# Changing a minibinder against the ribonucleoside hydrolase RihC

The target is RihC from Eubacteriales: MNKRPIIIDCDPGTDDAIALFMALASEDIDVRAITVVSGNQTIEKTSNNAINIVDFLGKDVKVAKGAVRPLTREVFLADFVHGDSGVGNTVFPKAKADFYEKNAVDTIYEEAMKCNGELELVSIGPLTNIANLLMTYPEVKDKIKRLVIMGGAIFGGNDSPAAEFNIYVDPEAARIVFESGIPLVMVGLDATHKAKVFENEIREIESYNKVGKYAAEIMDFVKCFYESLGFGGIVMHDPCALAYVLDESIVKTEEYHVDIETRGELTRGKTVVDIYKVTGKEPNAYVAVDVDREKFVALIKELIKKYN

The starting design is a minibinder of 66 residues: SLEELKKEARRLLDILEDYYKDGDTNTGMHMRFLKRALESDDESKIEEVIEVVKDYMREFKIGEDV

Computed backbone of the complex, before any changes:
């Protein structure tokens, strides 16, 4: 049985929780560890959410704490979207397990060495831990098969007109990652805005089991926010990136060179995608451009049904 | 040059070591970047570390002349 070894670096988060439900249900991947970063909430809240979710799902996966704040910037949170807890109004029982003894970076390094170049990384929060990994252990690049991120955008942003939240929070970390030469897939807003879940689908998920009820409650919490923006459904950013990892046919990608703007007053965190190839630079990332929404939702439903 | 880059990395590390207080994980992280850079012969890597550490030090007002 050749399950693909994966580490998920996350900042739970409402949609992080849904992504973790998907990942930990799948029989196609071996989740070696969950590493946690400050982002949607403080590290205290995101790390507690992660370990509580793992315990709630009945899984025995290492949870390692990572960065308290961005590499070079002050903390910037998304608590308006995710609520005071980071997971909306949903209450996960307190985990009985302890956090793993190593920090996020040393945990990823340890697993990269054990997995003999097969380890895949999935980052659904700010890129602080990944940048720290690359700066502390530059040799690790050759031991990572690929990095899939939820972050960035070809057009527009969500945290600012120019930038997507995960890049905006720590643009220096993003620049390090995009310049590193690691095999990279950017699942950004151009794709994730199409990864919508509608009311009837939320009600269907709610009916499946206890995990489905928790998922629906989380989705209901963020529904008001996305309706206020005129999306016509709820947007599942992190699940979209996980869906790509689990079934690449769900997300269409194209190769581009992507640079990260770090200094602009208006453009901080802009992922500058060279669509027309005007720079002459070689592509450094696969960039998500489209989503098969029906396959996306079908995958969520399939995976949530696997819980008791 | 490599020698000049390592001299600057050492200078920054000395400043951070004097600043460091127990529990300051971000300063500790940048000190670790510099220690690893001092073990490297890759000039472009050392330059990257210096740039990141200087940005950190400026943002948090560590040292007068970074």
């Amino acid at each position: 049985m050749n399950k693909r070894p994966i580490i998920i670096d996350c900042d739970p988060g409402t949609d992080d929780a849904i992504a973790l439900f998907m990942a930990l249900a799948s029989e196609d991947i071996d989740v070696r560890a969950i590493t946690v970063v400050s982002g949607n909430q403080t590290i205290e809240k995101t790390s507690n959410n992660a370990i509580n979710i793992v315990d709630f799902l009945g899984k025995d996966v290492k949870v390692a704490k990572g960065a308290v704040r961005p590499l070079t910037r002050e903390v910037f949170l998304a608590d308006f979207v995710h609520g005071d807890s980071g997971v909306g109004n949903t209450v996960f029982p307190k985990a009985k397990a302890d956090f793993y003894e190593k920090n996020a970076v040393d945990t990823i390094y340890e697993e990269a060495m054990k997995c003999n170049g097969e380890l895949e990384l999935v980052s659904i929060g700010p890129l602080t831990n990944i940048a720290n990994l690359l700066m502390t252990y530059p040799e690790v690049k050759d031991k990572i098969k690929r990095l899939v991120i939820m972050g960035g955008a070809i057009f527009g942003g969500n945290d600012s007109p120019a930038a997507e939240f995960n890049i905006y929070v720590d643009p220096e970390a993003a620049r390090i990652v995009f310049e590193s030469g690691i095999p990279l897939v950017m699942v950004g807003l151009d794709a994730t805005h199409k990864a919508k879940v509608f009311e009837n689908e939320i009600r269907e998920i709610e009916s499946y089991n206890k995990v489905g009820k928790y998922a629906a409650e989380i989705m209901d919490f963020v529904k008001c926010f996305y309706e206020s923006l005129g999306f016509g459904g709820i947007v599942m950013h992190d699940p979209c990136a996980l869906a790509y990892v689990l079934d690449e046919s769900i997300v269409k990608t194209e190769e581009y060179h992507v640079d990260i703007e770090t200094r602009g007053e208006l453009t901080r965190g802009k992922t500058v995608v060279d669509i027309y190839k005007v720079t002459g630079k070689e592509p450094n990332a696969y960039v998500a451009v489209d989503v098969d929404r029906e396959k996306f939702v079908a995958l969520i439903k399939e995976l949530i049904k696997k819980y008791n | 040059s490599l020698e000049e880059l390592k001299k600057e990395a050492r200078r920054l590390l000395d400043i951070l070591e004097d600043y460091y207080k127990d529990g300051d994980t971000n300063t500790g992280m940048h000190m670790r970047f510099l220690k690893r850079a001092l073990e490297s012969d890759d000039e472009s890597k050392i330059e990257e570390v210096i740039e990141v550490v200087k940005d950190y030090m400026r943002e948090f007002k560590i040292g007068e002349d970074v």

The site on RihC includes a loop from V68 to E74 and a mostly helical stretch from N132 to E139, with V105, D106 and E179 nearby. It mixes hydrophobic side chains with charged groups and exposed backbone. The binder faces it with its second and third helices.

All structures and binding effects described here are predicted by computer, and none is measured in a laboratory.

## 1. M to V at position 29

M29, in the binder's second helix, rests against target L71 and N132. What happens when it becomes valine?

The mutation comes out far behind the starting design in the prediction and is dropped. V29 loses L71 and only grazes N132. The short, branched side chain probably cannot span the distance that methionine covers.

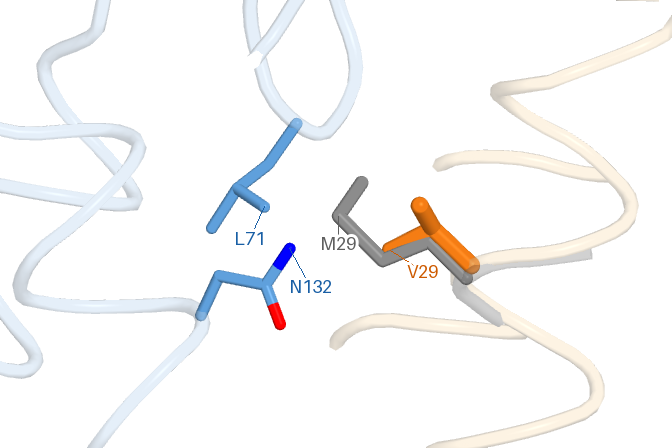
M to V at position 29 beside target L71 and N132, with the old side chain in gray, the new one in orange and target residues in blue. Here and below, any dashes link polar atoms that lie close in one sampled model; a bond that most other predictions lack is treated as absent in the text.

## 2. R to H at position 32

Binder R32, also in the second helix, forms a salt bridge with target D106, lies against T136 and hydrogen-bonds to Y137. How does histidine fare here?

The modelled interaction gets much weaker, so arginine stays. H32 cannot be placed reliably. Histidine is shorter and usually uncharged, which likely costs the pairing with D106.

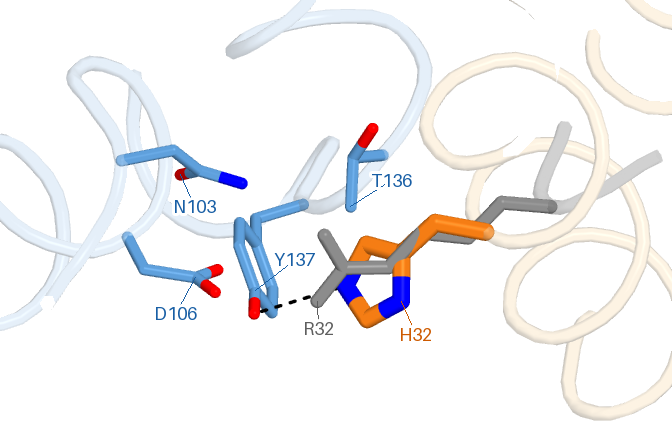
R to H at position 32, with target N103, D106, T136 and Y137.

## 3. N to Y at position 26

N26, in the binder's second helix, touches target R69 and hydrogen-bonds to the backbone of P70. What does tyrosine do in its place?

It ranks far worse and is not kept. Yet Y26 lies against target R69, P70 and L71 and hydrogen-bonds to the backbone of P70, L71 and T72. Elsewhere, binder E48 meets target I176 and binder D55 gains a salt bridge with target R263, while binder K45 loses its packing against target P138. These contacts do not explain the result, though fitting a bulky ring against the loop may carry a cost.

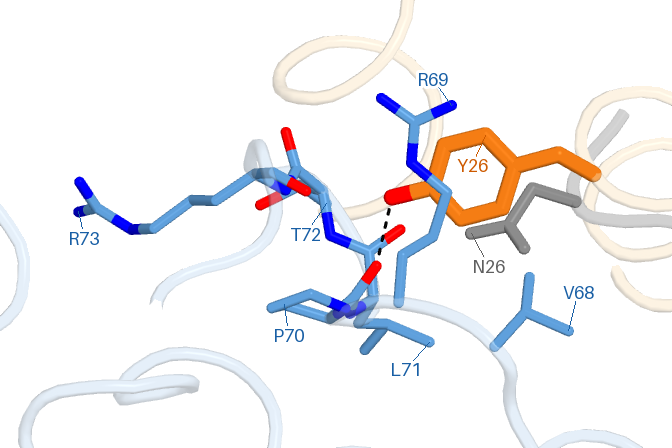
N to Y at position 26, with the target loop from V68 to R73.

## 4. V to Y at position 49

In the binder's third helix, V49 sits against target M135. How does a tyrosine compare?

It comes out behind in the prediction, and valine remains. Y49 still touches M135 and adds a hydrogen bond to its backbone. Binder V52 gains contact with target L71, while binder K45 loses its packing against target P138. The larger side chain may disturb how the helix settles on the target, outweighing the new bond.

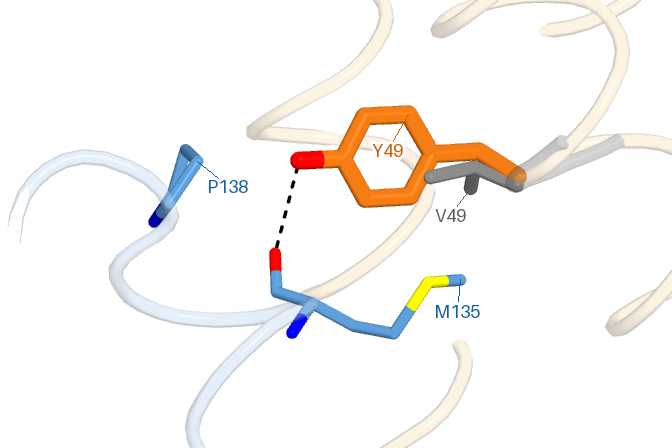
V to Y at position 49, with target M135 and P138.

## 5. M to L at position 29

Leucine is hydrophobic and close to methionine in size. What follows when it replaces binder M29, next to target L71 and N132?

The design ranks far worse, so methionine is retained. The prediction gives L29 no dependable placement. Together with the valine result, this suggests that hydrophobicity is not enough and that methionine's flexible, unbranched shape matters.

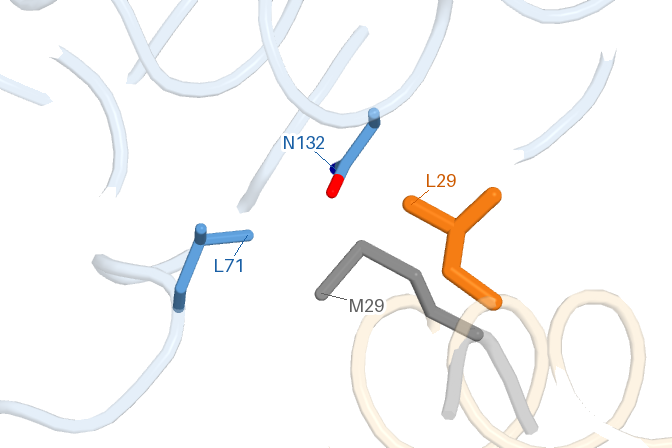
M to L at position 29, with target L71 and N132.

## 6. R to N at position 32

Binder R32 reaches target D106, T136 and Y137. What is the effect of asparagine, another hydrogen-bonding residue?

This mutation comes out far behind in the prediction and is discarded. Where N32 sits is uncertain. Like histidine, asparagine lacks arginine's length and steady positive charge, and both features are probably useful for engaging D106.

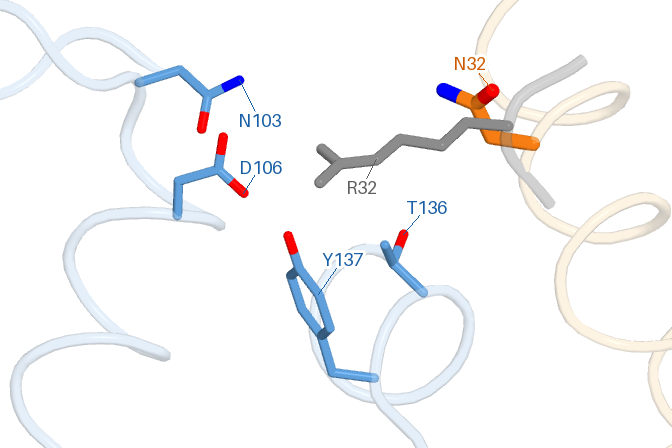
R to N at position 32, with target N103, D106, T136 and Y137.

## 7. F to Y at position 33

F33, in the binder's second helix, nestles among target L71, N132 and M135. Tyrosine adds a hydroxyl to its ring. What does that change?

The modelled interaction becomes much weaker, and phenylalanine stays. No reliable arrangement emerges for Y33. The hydroxyl may crowd this largely hydrophobic patch, or become buried without a hydrogen-bond partner.

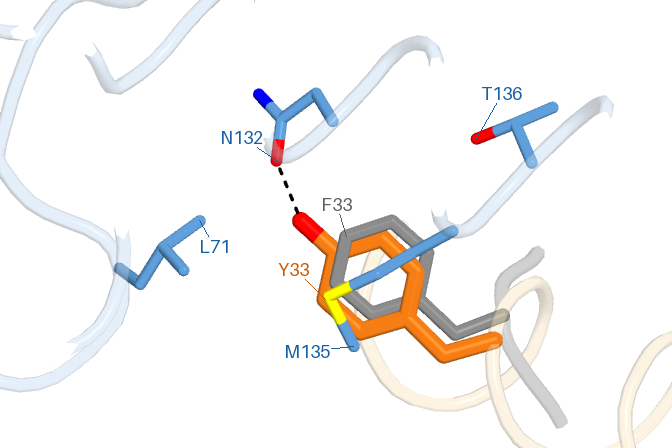
F to Y at position 33, with target L71, N132, M135 and T136.

## 8. Y to E at position 56

Y56, in the binder's third helix, leans on target T72. How does the design respond to glutamate here?

It ranks far worse, and the mutation is dropped. The contacts of E56 cannot be assigned with confidence. Losing the aromatic surface may hurt, as may adding negative charge to a region where binder D55 and E59 already lie near target E172 and E74, respectively.

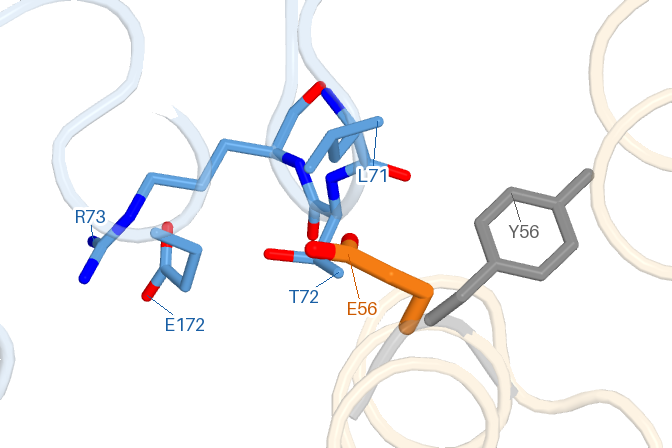
Y to E at position 56, with the variant overlaid on the earlier design's pose beside target L71, T72, R73 and E172.

## 9. F to V at position 60

Further along the third helix, binder F60 lies across target R69, R73 and E74. What comes of changing it to valine?

The modelled interaction gets weaker, so F60 is kept. V60 makes no lasting contact with the target. Even charged residues offer carbon chains for a ring to rest on, and valine is probably too short to reach them.

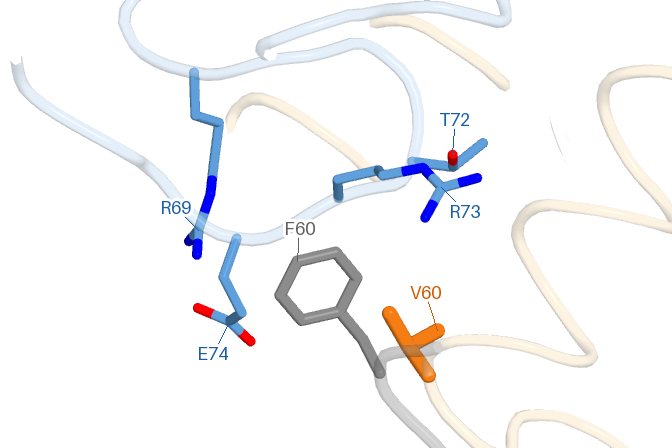
F to V at position 60, with target R69, T72, R73 and E74.

## 10. M to S at position 29

This step puts a small, polar serine where binder M29 meets target L71 and N132. How does it fare?

Serine comes out far behind in the prediction and is not adopted. S29 only brushes N132 and loses L71, much as valine does. Valine, leucine and serine together point to a need for methionine's long, pliable side chain.

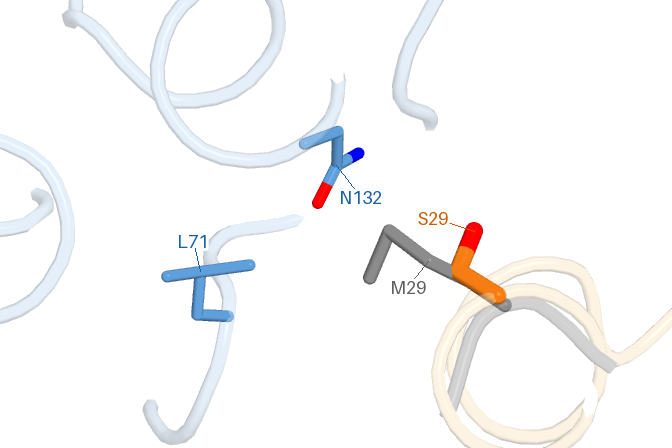
M to S at position 29, with target L71 and N132.

## 11. R to H at position 36

R36, in the binder's second helix, touches target T136, hydrogen-bonds to its backbone and forms a salt bridge with E139. What happens with histidine?

The variant ranks far worse, leaving arginine in place. H36 has no well-defined position against the target. Histidine probably lacks the reach and charge to engage both the T136 backbone and E139.

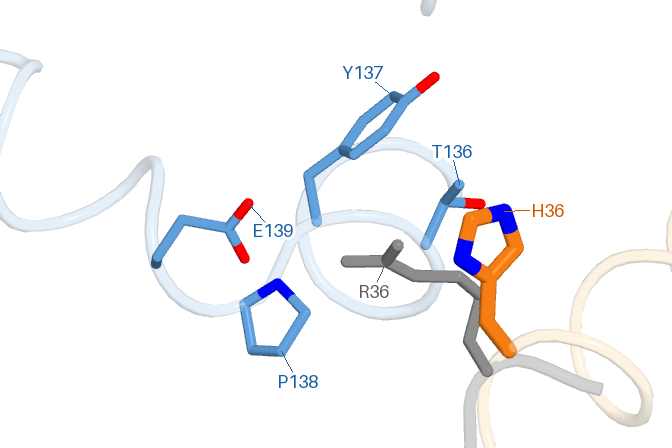
R to H at position 36, with target T136, Y137, P138 and E139.

## 12. N to V at position 26

Binder N26 contacts target R69 and hydrogen-bonds to the P70 backbone. Valine is similar in size but nonpolar. Where does it rank?

It ranks about the same, and the starting design remains the best design so far. V26 keeps the R69 contact but loses the hydrogen bond. Elsewhere, binder D55 gains a salt bridge with target R263, and binder Y56 a hydrogen bond to target R69. The P70 bond appears dispensable, or these gains offset its loss. Given the tyrosine result, size may matter more than polarity here.

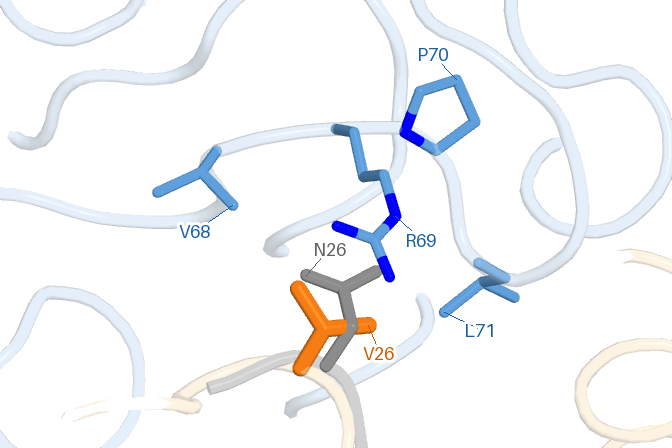
N to V at position 26, with target V68, R69, P70 and L71.

## 13. V to L at position 49

Binder V49 contacts target M135. What is the result of leucine, which is one carbon larger?

The modelled interaction gets much weaker, and valine is retained. L49 cannot be positioned with confidence. Both leucine and tyrosine trail valine, suggesting that a compact side chain suits this spot, although size alone does not explain why leucine falls further.

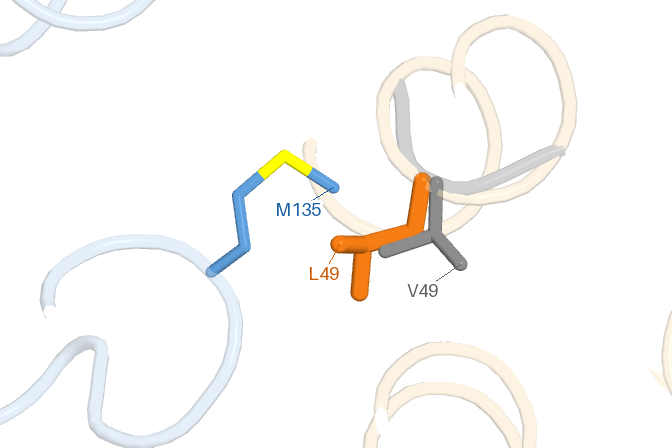
V to L at position 49, with the variant overlaid on the earlier design's pose beside target M135.

## 14. H to K at position 30

H30, in the binder's second helix, hydrogen-bonds to the backbone of target L71. How does lysine compare?

Lysine comes out ahead in the prediction, and this variant becomes the best design so far. K30 keeps the backbone hydrogen bond and also rests against L71. Neighboring contacts shift: binder M29 trades target L71 for V105, and binder V52 now touches L71. Binder N26 loses its bond to target P70, and binder R32 its contact with target T136. The gain plausibly comes from lysine offering both a hydrogen-bonding tip and a flexible carbon chain for packing, though the shifts may contribute.

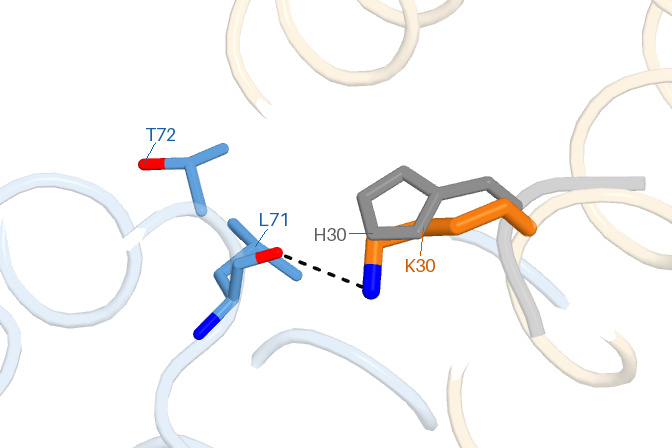
H to K at position 30, with target L71 and T72.

## 15. K to H at position 45

In the best design so far, which carries K30, K45 of the binder's third helix only grazes target P138. What does histidine do here?

The design ranks better, and the mutation is kept. H45 sits against target M135 and P138 and hydrogen-bonds to the M135 backbone. Binder F33 also gains contact with target T136, and binder R36 with target Y137. A compact ring with a polar nitrogen likely suits this mix of hydrophobic surface and exposed backbone better than a mobile lysine does.

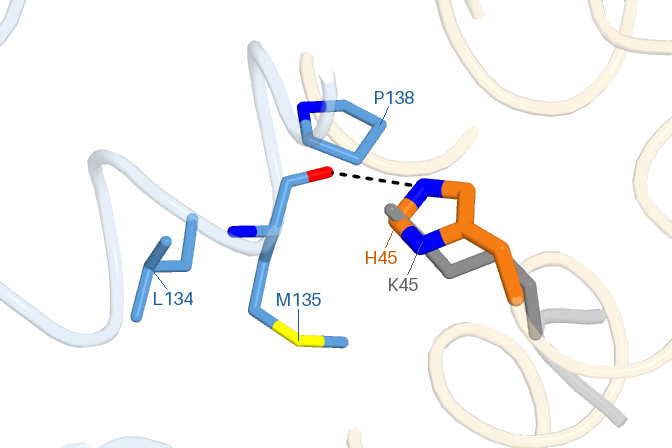
K to H at position 45, with target L134, M135 and P138.

## What this target wants from a binder

The best design overall combines H to K at position 30 with K to H at position 45. It ranks far better than the start, and its interface is predicted with confidence.

Its sequence is: SLEELKKEARRLLDILEDYYKDGDTNTGMKMRFLKRALESDDESHIEEVIEVVKDYMREFKIGEDV

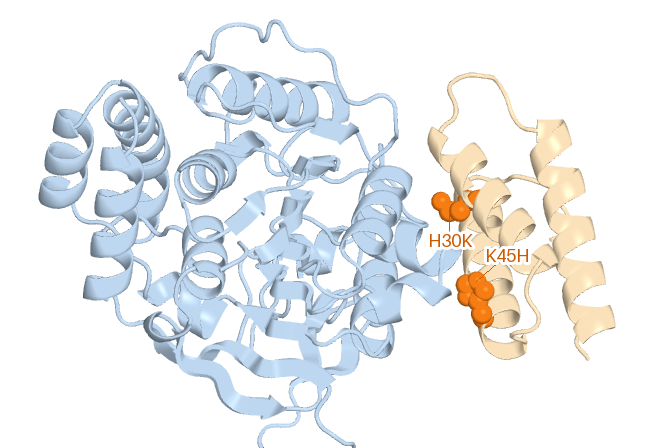
The whole final complex, with the target in pale blue, the binder in pale orange and the changed side chains, K30 and H45, as orange spheres.

The predictions favor a closely fitted hydrophobic center. Binder F33 lies among target L71, N132, M135 and T136, and the flexible binder M29 reaches target V105 and N132. Compact valines at binder positions 49 and 52 meet target M135.

Around this center, they favor long, positive side chains at binder positions 32 and 36, where arginines pair with target D106 and E139. They also favor residues that combine packing with a backbone hydrogen bond, as binder K30 does at target L71 and binder H45 at target M135. A ring at binder position 60 covers the target loop. Tyrosine is preferred over glutamate at position 56 in the starting design, although it is not among the final design's main contacts. Position 26 accepts asparagine or valine.

The predictions disfavor shortening or branching binder M29, adding a hydroxyl to F33, swapping either interface arginine for a shorter neutral residue, shrinking F60, and adding bulk at positions 26 or 49. As the tyrosines at those last positions show, extra contacts alone do not ensure a stronger modelled interaction.